The binder covers a mostly helical patch on its target, a RidA family protein from Alphaproteobacteria, where charged side chains lie among small and hydrophobic ones. All structures and outcomes here come from computation, not from an assay.

Target sequence: MLKSITASDILAPFSAYSHGVVVPENSRLLFCSGQLGIAPDGMVPEGCAAQARLCFANIEAVLREAGMSLSNIVRINAFVTAREHLAPYMDVRNALFPAPYPASTLMIVSGFSRPEFVVEVEAVAAGPA

Starting binder, a nanobody: DVQLVESGGGSVQAGGSLRLSCAASGRTSDIKVMAWFRQAPGKEREFVVAIYGRGRDSSYADSVKGRFTISVDNAKDTVYLQMNSLKPEDTAVYYCAASDGLFLDPKSFDYWGLGTQVTVSS

This is the structural model for those sequences.
């Protein structure tokens, strides 16, 4: 069972994330490659929220191949291309992850391989051996 | 298994409103997305709207944005589709669907209701 950590002597989490997550001994780890907001048929929807939903859908598909689910996610790293995308991205993440939350990093970057992409998400997951 | 039962369909004049319901039962705890699709005669089933995170997020087809609103009563495991400003083009069988994944193509949905007819007269 993943154990969420909140340190009492630093700023408390102000969104749906944990300060850290401890992975149990003898867990197998899954490192998901970053996923862009592109559907299996190659369609890239307009807008950060729609792309973020696809990022997580792609990640969930990878998790399923390993016999895992979103509940196995230890941490999420997310990258958006502008500050205006922070809230739409977080709304999507927050809808998908109940407490206890994964650890999370969210950064603004200058861009991705194609200009229509506005968000990329990668995840690390853990499950029983 | 999950069972889905739609209700609330019927006939209405253009510009009118209808409210569809989809009651879910069974092993609903694993469901990540519930959606409405519709199918007009001779056409493929098309996406209308999805609701995620037990109502915390939703996504609409462009053709229904501003006219349709999805909501959920989590205590009853029931999803509602409020359809306003209905047009003859909205005439179709409306299907409730559910998935334990996050893709919205019809093949990604494991559970389907039997459908409810909506008819909009001009």
């Amino acid at each position: 069972m993943l154990k969420s950590i909140t340190a009492s002597d630093i700023l408390a989490p102000f969104s749906a994330y944990s300060h850290g997550v401890v992975v149990p001994e003898n867990s197998r780890l899954l490192f998901c490659s970053g996923q862009l907001g592109i559907a299996p048929d190659g369609m890239v929807p307009e807008g950060c929220a729609a792309q973020a939903r696809l990022c997580f859908a792609n990640i969930e598909a990878v998790l399923r191949e390993a016999g895992m689910s979103l509940s196995n996610i230890v941490r999420i790293n997310a990258f958006v291309t502008a500050r205006e995308h922070l809230a739409p991205y977080m709304d999507v993440r927050n809808a998908l992850f109940p407490a206890p939350y994964p650890a999370s990093t969210l950064m603004i970057v200058s861009g991705f391989s194609r200009p229509e992409f506005v968000v990329e998400v990668e995840a690390v997951a853990a499950g029983p051996a | 298994d999950v069972q889905l039962v739609e209700s609330g369909g019927g006939s209405v004049q253009a510009g009118g409103s209808l409210r569809l319901s989809c009651a879910a039962s069974g092993r609903t705890s694993d469901i990540k997305v519930m959606a409405w699709f519709r199918q007009a005669p001779g056409k493929e089933r098309e996406f209308v709207v999805a609701i995620y995170g037990r109502g915390r997020d939703s996504s609409y087809a462009d053709s229904v944005k501003g006219r349709f609103t999805i909501s959920v009563d989590n205590a009853k495991d029931t999803v509602y589709l409020q359809m306003n400003s209905l047009k003859p083009e909205d005439t179709a069988v409306y299907y409730c669907a559910a998935s334990d994944g996050l893709f919205l193509d019809p093949k990604s949905f494991d559970y389907w209701g039997l459908g409810t007819q909506v008819t909009v007269s001009s």

Numbering runs sequentially along each chain, without an antibody scheme. Each variant is built on and compared with the reference, the best design so far.

## Y52K and G101P

The binder's Tyr52, in CDR2, packs against target Arg53, while Gly101, in CDR3, grazes target Glu60 and Arg64. Introduced together, Y52K and G101P produce a predicted loss in binding. No reliable pose emerges. Lysine may repel Arg53, or proline may strain the loop.

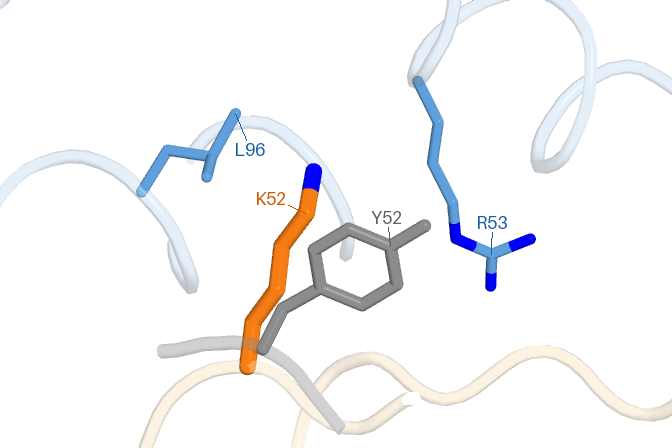
Y52K laid onto the reference pose near target Arg53 and Leu96, with the old side chain gray, the new one orange and target residues blue. Each close-up shows one of several predicted models, with close polar atoms joined by dashes; a bond that most other predictions lack is treated as absent in the text.

## D100Y and F103L

In CDR3, Asp100 holds target Arg64 through a salt bridge and a backbone hydrogen bond, and Phe103 rests on target Pro40, Leu54, Ala57 and Asn58. With D100Y and F103L, computed binding weakens. The complex is too uncertain to inspect, and either the missing charge or the missing ring could be responsible.

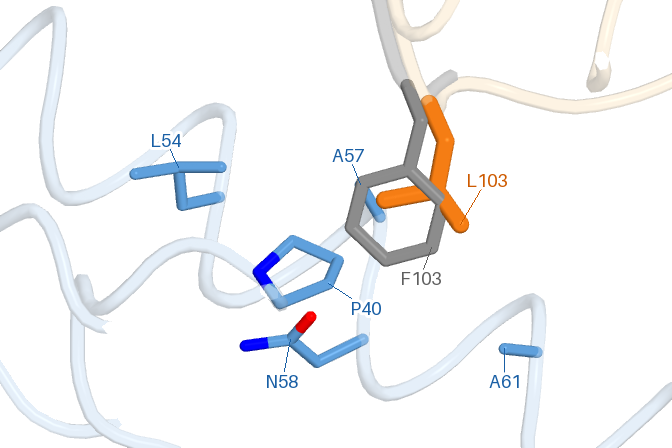
F103L beside target Pro40, Leu54, Ala57 and Asn58.

## R56N

The binder's Arg56, in CDR2, hydrogen-bonds to the backbone of target Asn94 and packs on Ala95. With R56N, the design likely ranks below the reference. Its placement is unclear, but short, neutral asparagine may lack the reach or charge to engage this helix end.

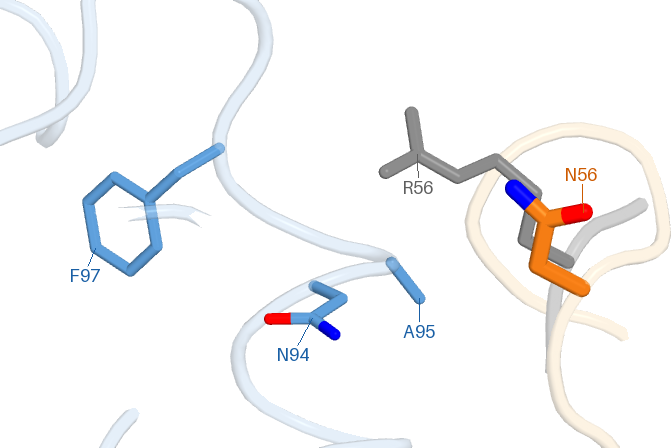
R56N near target Asn94 and Ala95.

## S59K

Ser59, in CDR2, only brushes target Arg53. S59K produces a loss in predicted binding. There is no dependable pose, though another positive charge beside Arg53 is plausibly unwelcome.

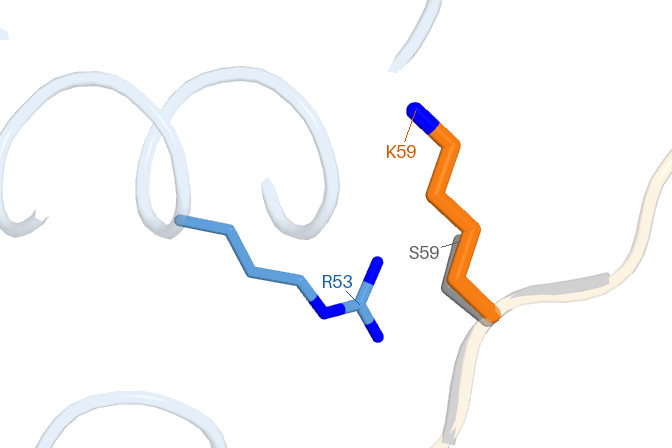
S59K laid onto the reference pose beside target Arg53.

## F103M

The binder's Phe103 lies across target Pro40, Leu54, Ala57 and Asn58. For the F103M variant, predicted binding holds about level, and the reference stays. Methionine keeps the contacts with Ala57 and Asn58 but loses the others, suggesting that a flexible hydrophobic chain can cover enough of this patch.

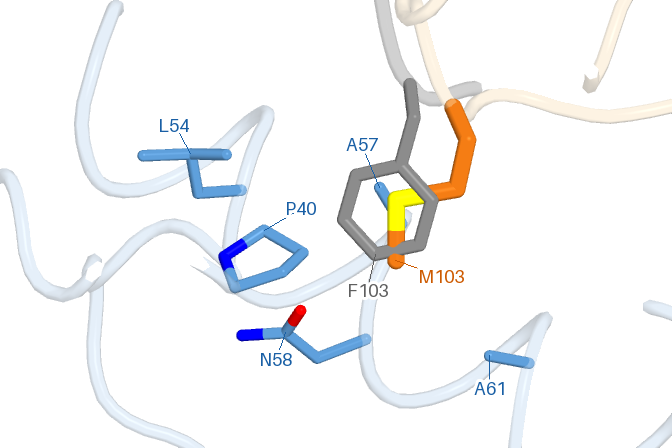
F103M against target Pro40, Leu54, Ala57 and Asn58.

## R56W

The binder's Arg56 reaches target Asn94 and Ala95. With R56W, the design is expected to bind less well than the reference. No convincing complex forms. Tryptophan is large, but it lacks arginine's flexibility and charge, which may matter more here than bulk.

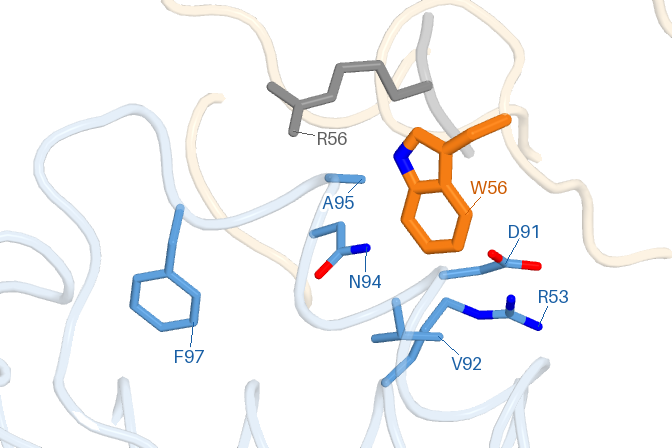
R56W near target Val92, Asn94 and Ala95.

## R56M and S58Y

Along from Arg56 and its contacts with target Asn94 and Ala95, the binder's Ser58 hydrogen-bonds through its backbone to target Arg53. R56M and S58Y together reduce modelled binding, and the pose is unresolved. Methionine keeps length without charge, but the bulky tyrosine could equally be the cause.

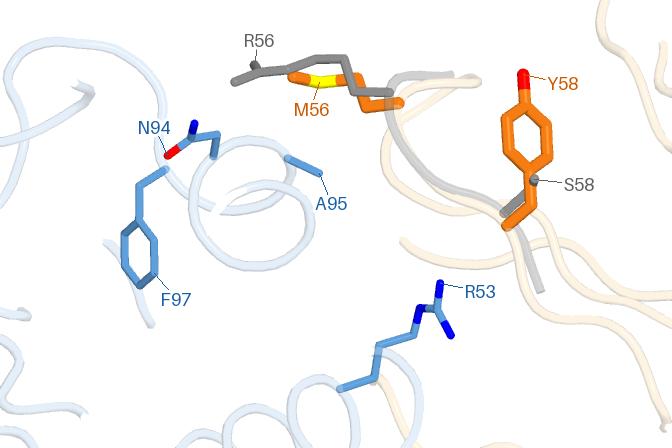
R56M and S58Y near target Arg53, Asn94 and Ala95.

## F103W

Phe103 sets the binder's ring against target Pro40, Leu54, Ala57 and Asn58. For the F103W variant, predicted binding strength falls. Its contacts cannot be read with confidence, but the double ring may be too wide for the site.

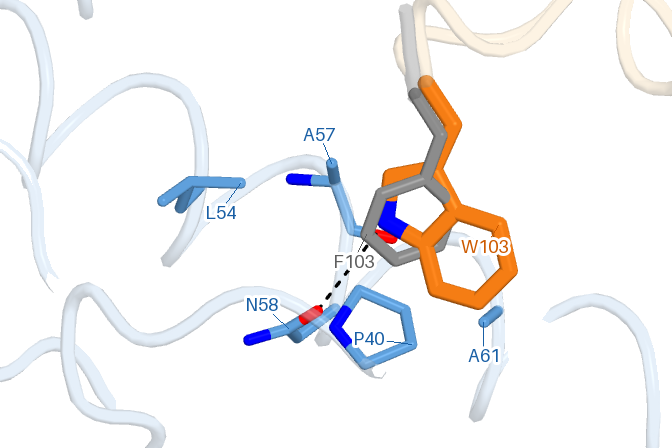
F103W beside target Pro40, Leu54, Ala57 and Asn58.

## F103Y

F103Y adds a hydroxyl to the same binder ring, which touches target Pro40, Leu54, Ala57 and Asn58. The variant likely ranks above the reference, and replaces it. Tyrosine keeps the packing and adds hydrogen bonds to the Asn58 side chain and the backbone of Ala57 and Asn58. The hydroxyl appears to suit the polar edge of this patch. Elsewhere, binder Lys32 gains a salt bridge with target Glu60.

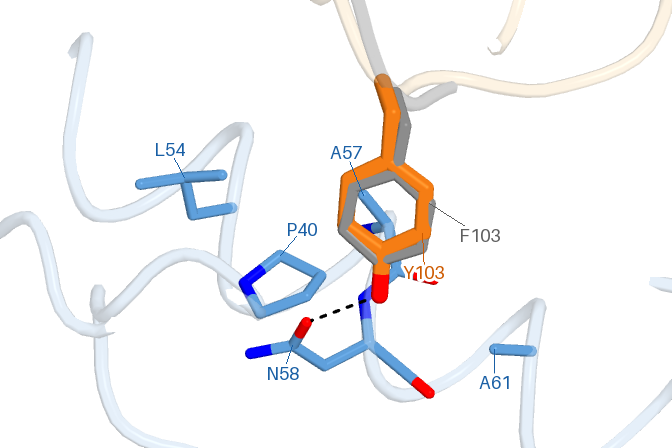
F103Y against target Pro40, Leu54, Ala57 and Asn58.

## D100E and L102E

The binder's Asp100 pairs with target Arg64, and Leu102 nestles against target Phe56, Ala57 and Leu96. D100E and L102E produce a large predicted loss in binding, with no trustworthy pose. Burying a charge among hydrophobic residues is the likelier problem, although lengthening the acid at position 100 may also hurt.

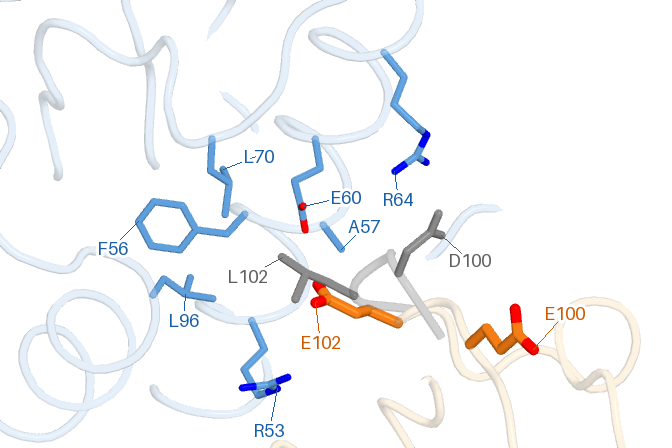
L102E and D100E near target Phe56, Ala57, Arg64 and Leu96.

## D100L and Y103F

The binder's Asp100 bonds to target Arg64, while Tyr103 packs on its patch and hydrogen-bonds to target Ala57 and Asn58. With D100L and Y103F, computed binding declines. The geometry is uncertain. Removing the hydroxyl undoes an earlier gain and leucine cannot form a salt bridge, so both may contribute.

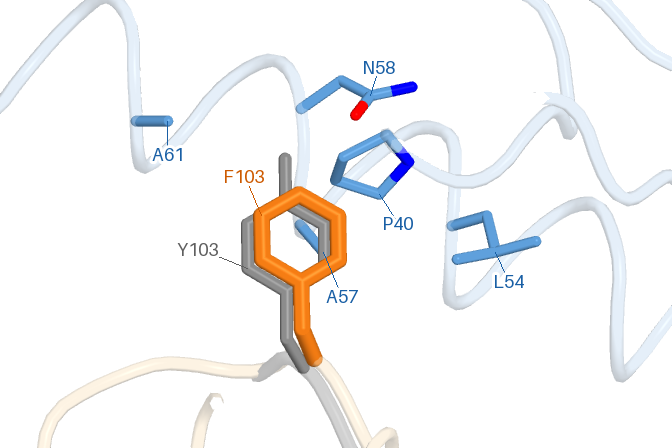
Y103F beside target Leu54, Ala57 and Asn58.

## K32L

Lys32, in CDR1, forms a salt bridge with target Glu60 but also sits near the like charge of target Arg64. With K32L, the design is predicted to rank far above the reference, and takes its place. Leucine packs on target Leu70, while binder Tyr103 loses its hydrogen bonds to the target backbone. Relief from repulsion and a hydrophobic contact apparently outweigh both those bonds and the salt bridge.

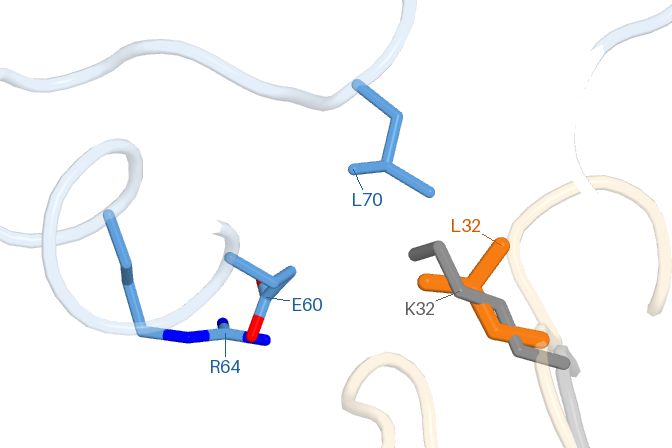
K32L among target Glu60, Arg64 and Leu70.

## D57Y

Asp57, in CDR2, makes a salt bridge with target Arg53. D57Y produces a steep drop in predicted binding. Tyrosine packs on target Ala49 and Val92, binder Leu104 meets target Arg53, and Tyr103 regains a bond to the target's Asn58 backbone. However, the salt bridge disappears, along with the Ser58 bond to target Arg53 and the Leu32 contact with target Leu70. The new contacts seem a poor trade.

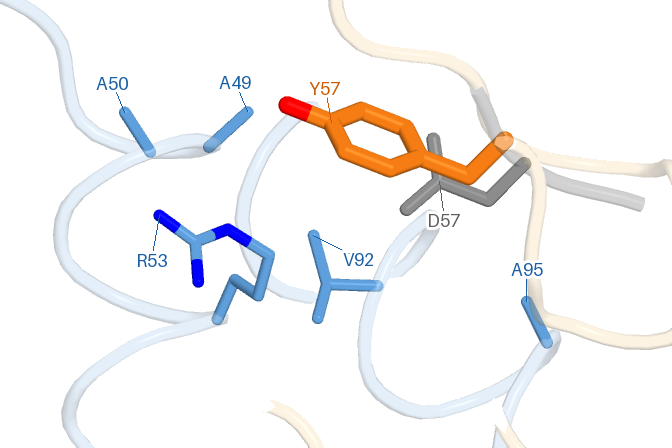
D57Y near target Ala49, Arg53 and Val92.

## S58Q

The binder's Ser58 bonds to target Arg53 through its backbone. For the S58Q variant, modelled binding is essentially unchanged, and the edit is not kept. Glutamine makes the same bond, probably because that contact does not involve the side chain.

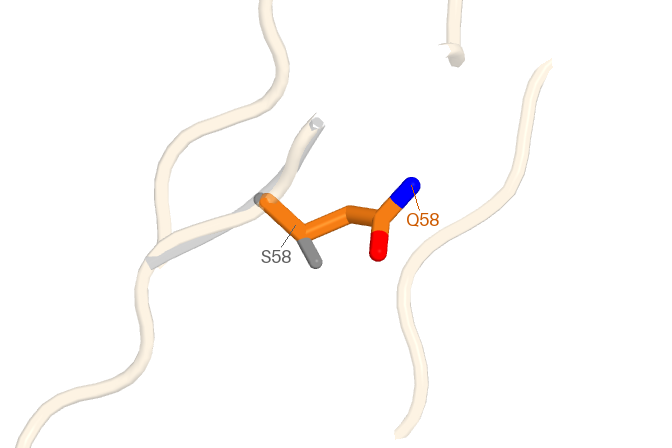
S58Q, with no target residue close enough to be drawn.

## L102W

The binder's Leu102 fits against target Phe56, Ala57 and Leu96. With L102W, the design likely ranks far below the reference. No credible pose is found. Tryptophan is hydrophobic too, so the site probably selects for size and shape as well.

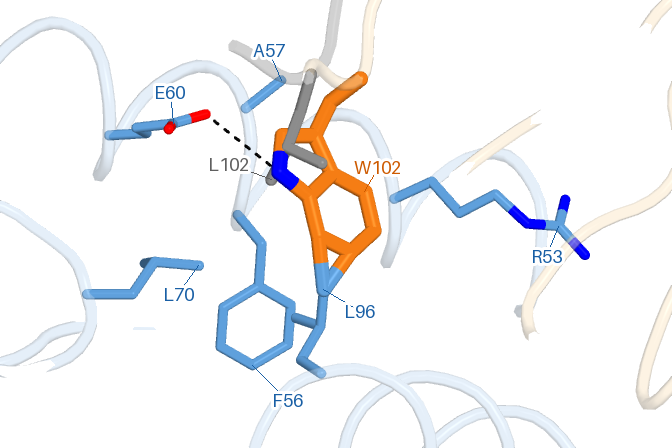
L102W beside target Phe56, Ala57 and Leu96.

## S59T and L102H

In this reference, binder Ser59 packs on target Arg53, and Leu102 on target Phe56, Ala57 and Leu96. S59T and L102H produce a large loss in computed binding, leaving the pose undetermined. A polar ring seems a poor match for leucine's site, but threonine's share cannot be separated out.

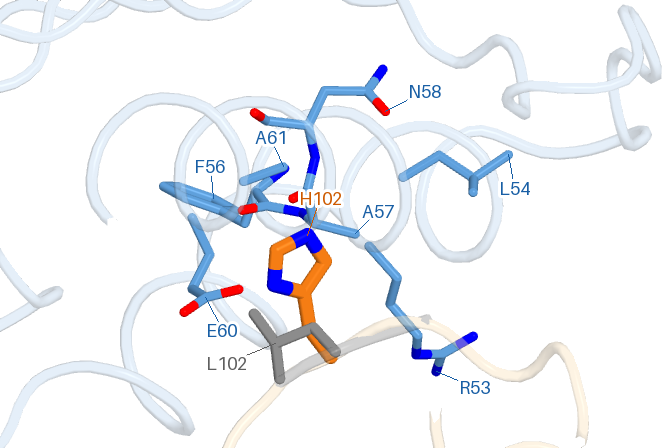
L102H laid onto the reference pose near target Phe56 and Ala57.

## R56K and S108D

The binder's Arg56 now packs on target Ala95 and hydrogen-bonds to its backbone, while Ser108, in CDR3, has no lasting target contact. With R56K and S108D, predicted binding strengthens, and both edits are kept. Lysine retains the packing without the hydrogen bond, and Asp108 also makes no steady contact. The contacts do not explain the gain, and neither edit can be credited alone.

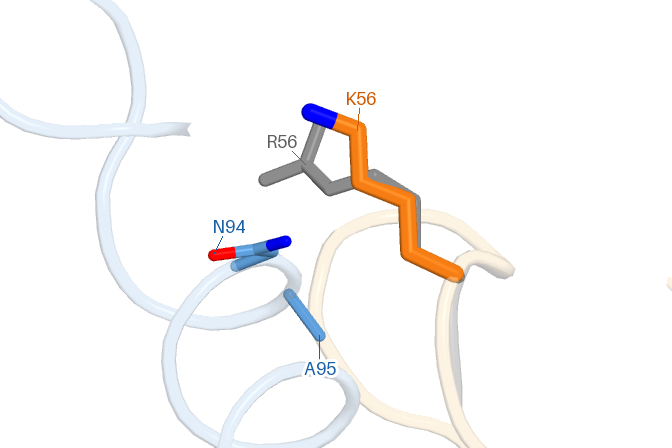
R56K near target Asn94 and Ala95.

## What the target wants

The best design carries K32L, R56K, F103Y and S108D. It has a confidently modelled interface and is predicted to bind far better than the start.

Final sequence: DVQLVESGGGSVQAGGSLRLSCAASGRTSDILVMAWFRQAPGKEREFVVAIYGRGKDSSYADSVKGRFTISVDNAKDTVYLQMNSLKPEDTAVYYCAASDGLYLDPKDFDYWGLGTQVTVSS

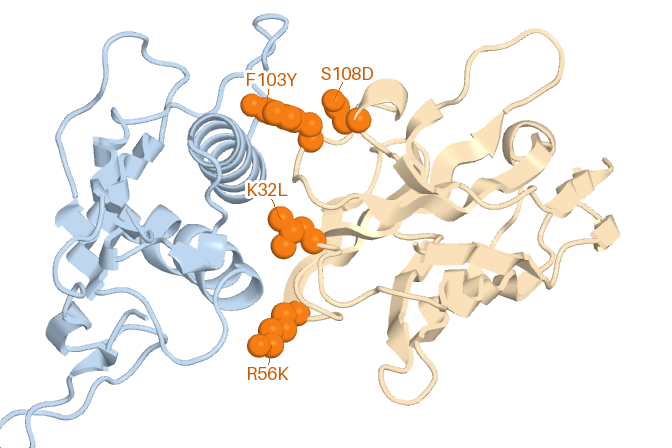
The final complex, with the target pale blue, the binder pale orange and side chains that differ from the start as orange spheres.

The predictions favor acids facing the target's two arginines: binder Asp57 for Arg53 and Asp100 for Arg64, though Asp100 is only ever changed alongside other edits. Binder Tyr52, Ser58 and Ser59 also contact target Arg53, and position 58 tolerates glutamine.

Between the arginines, they favor leucine at binder position 102, against target Phe56, Ala57 and Leu96, and tyrosine at 103, where it both packs and hydrogen-bonds to target Asn58. At the edges, they favor leucine at 32, against target Leu70, and a long, positive side chain at 56, against target Ala95.

The predictions argue against lysine at 32 or 59, close to the target's arginines, and against tryptophan at 56, 102 or 103. Polar replacements for Leu102 also look unfavorable, as does trading the Asp57 salt bridge for extra packing.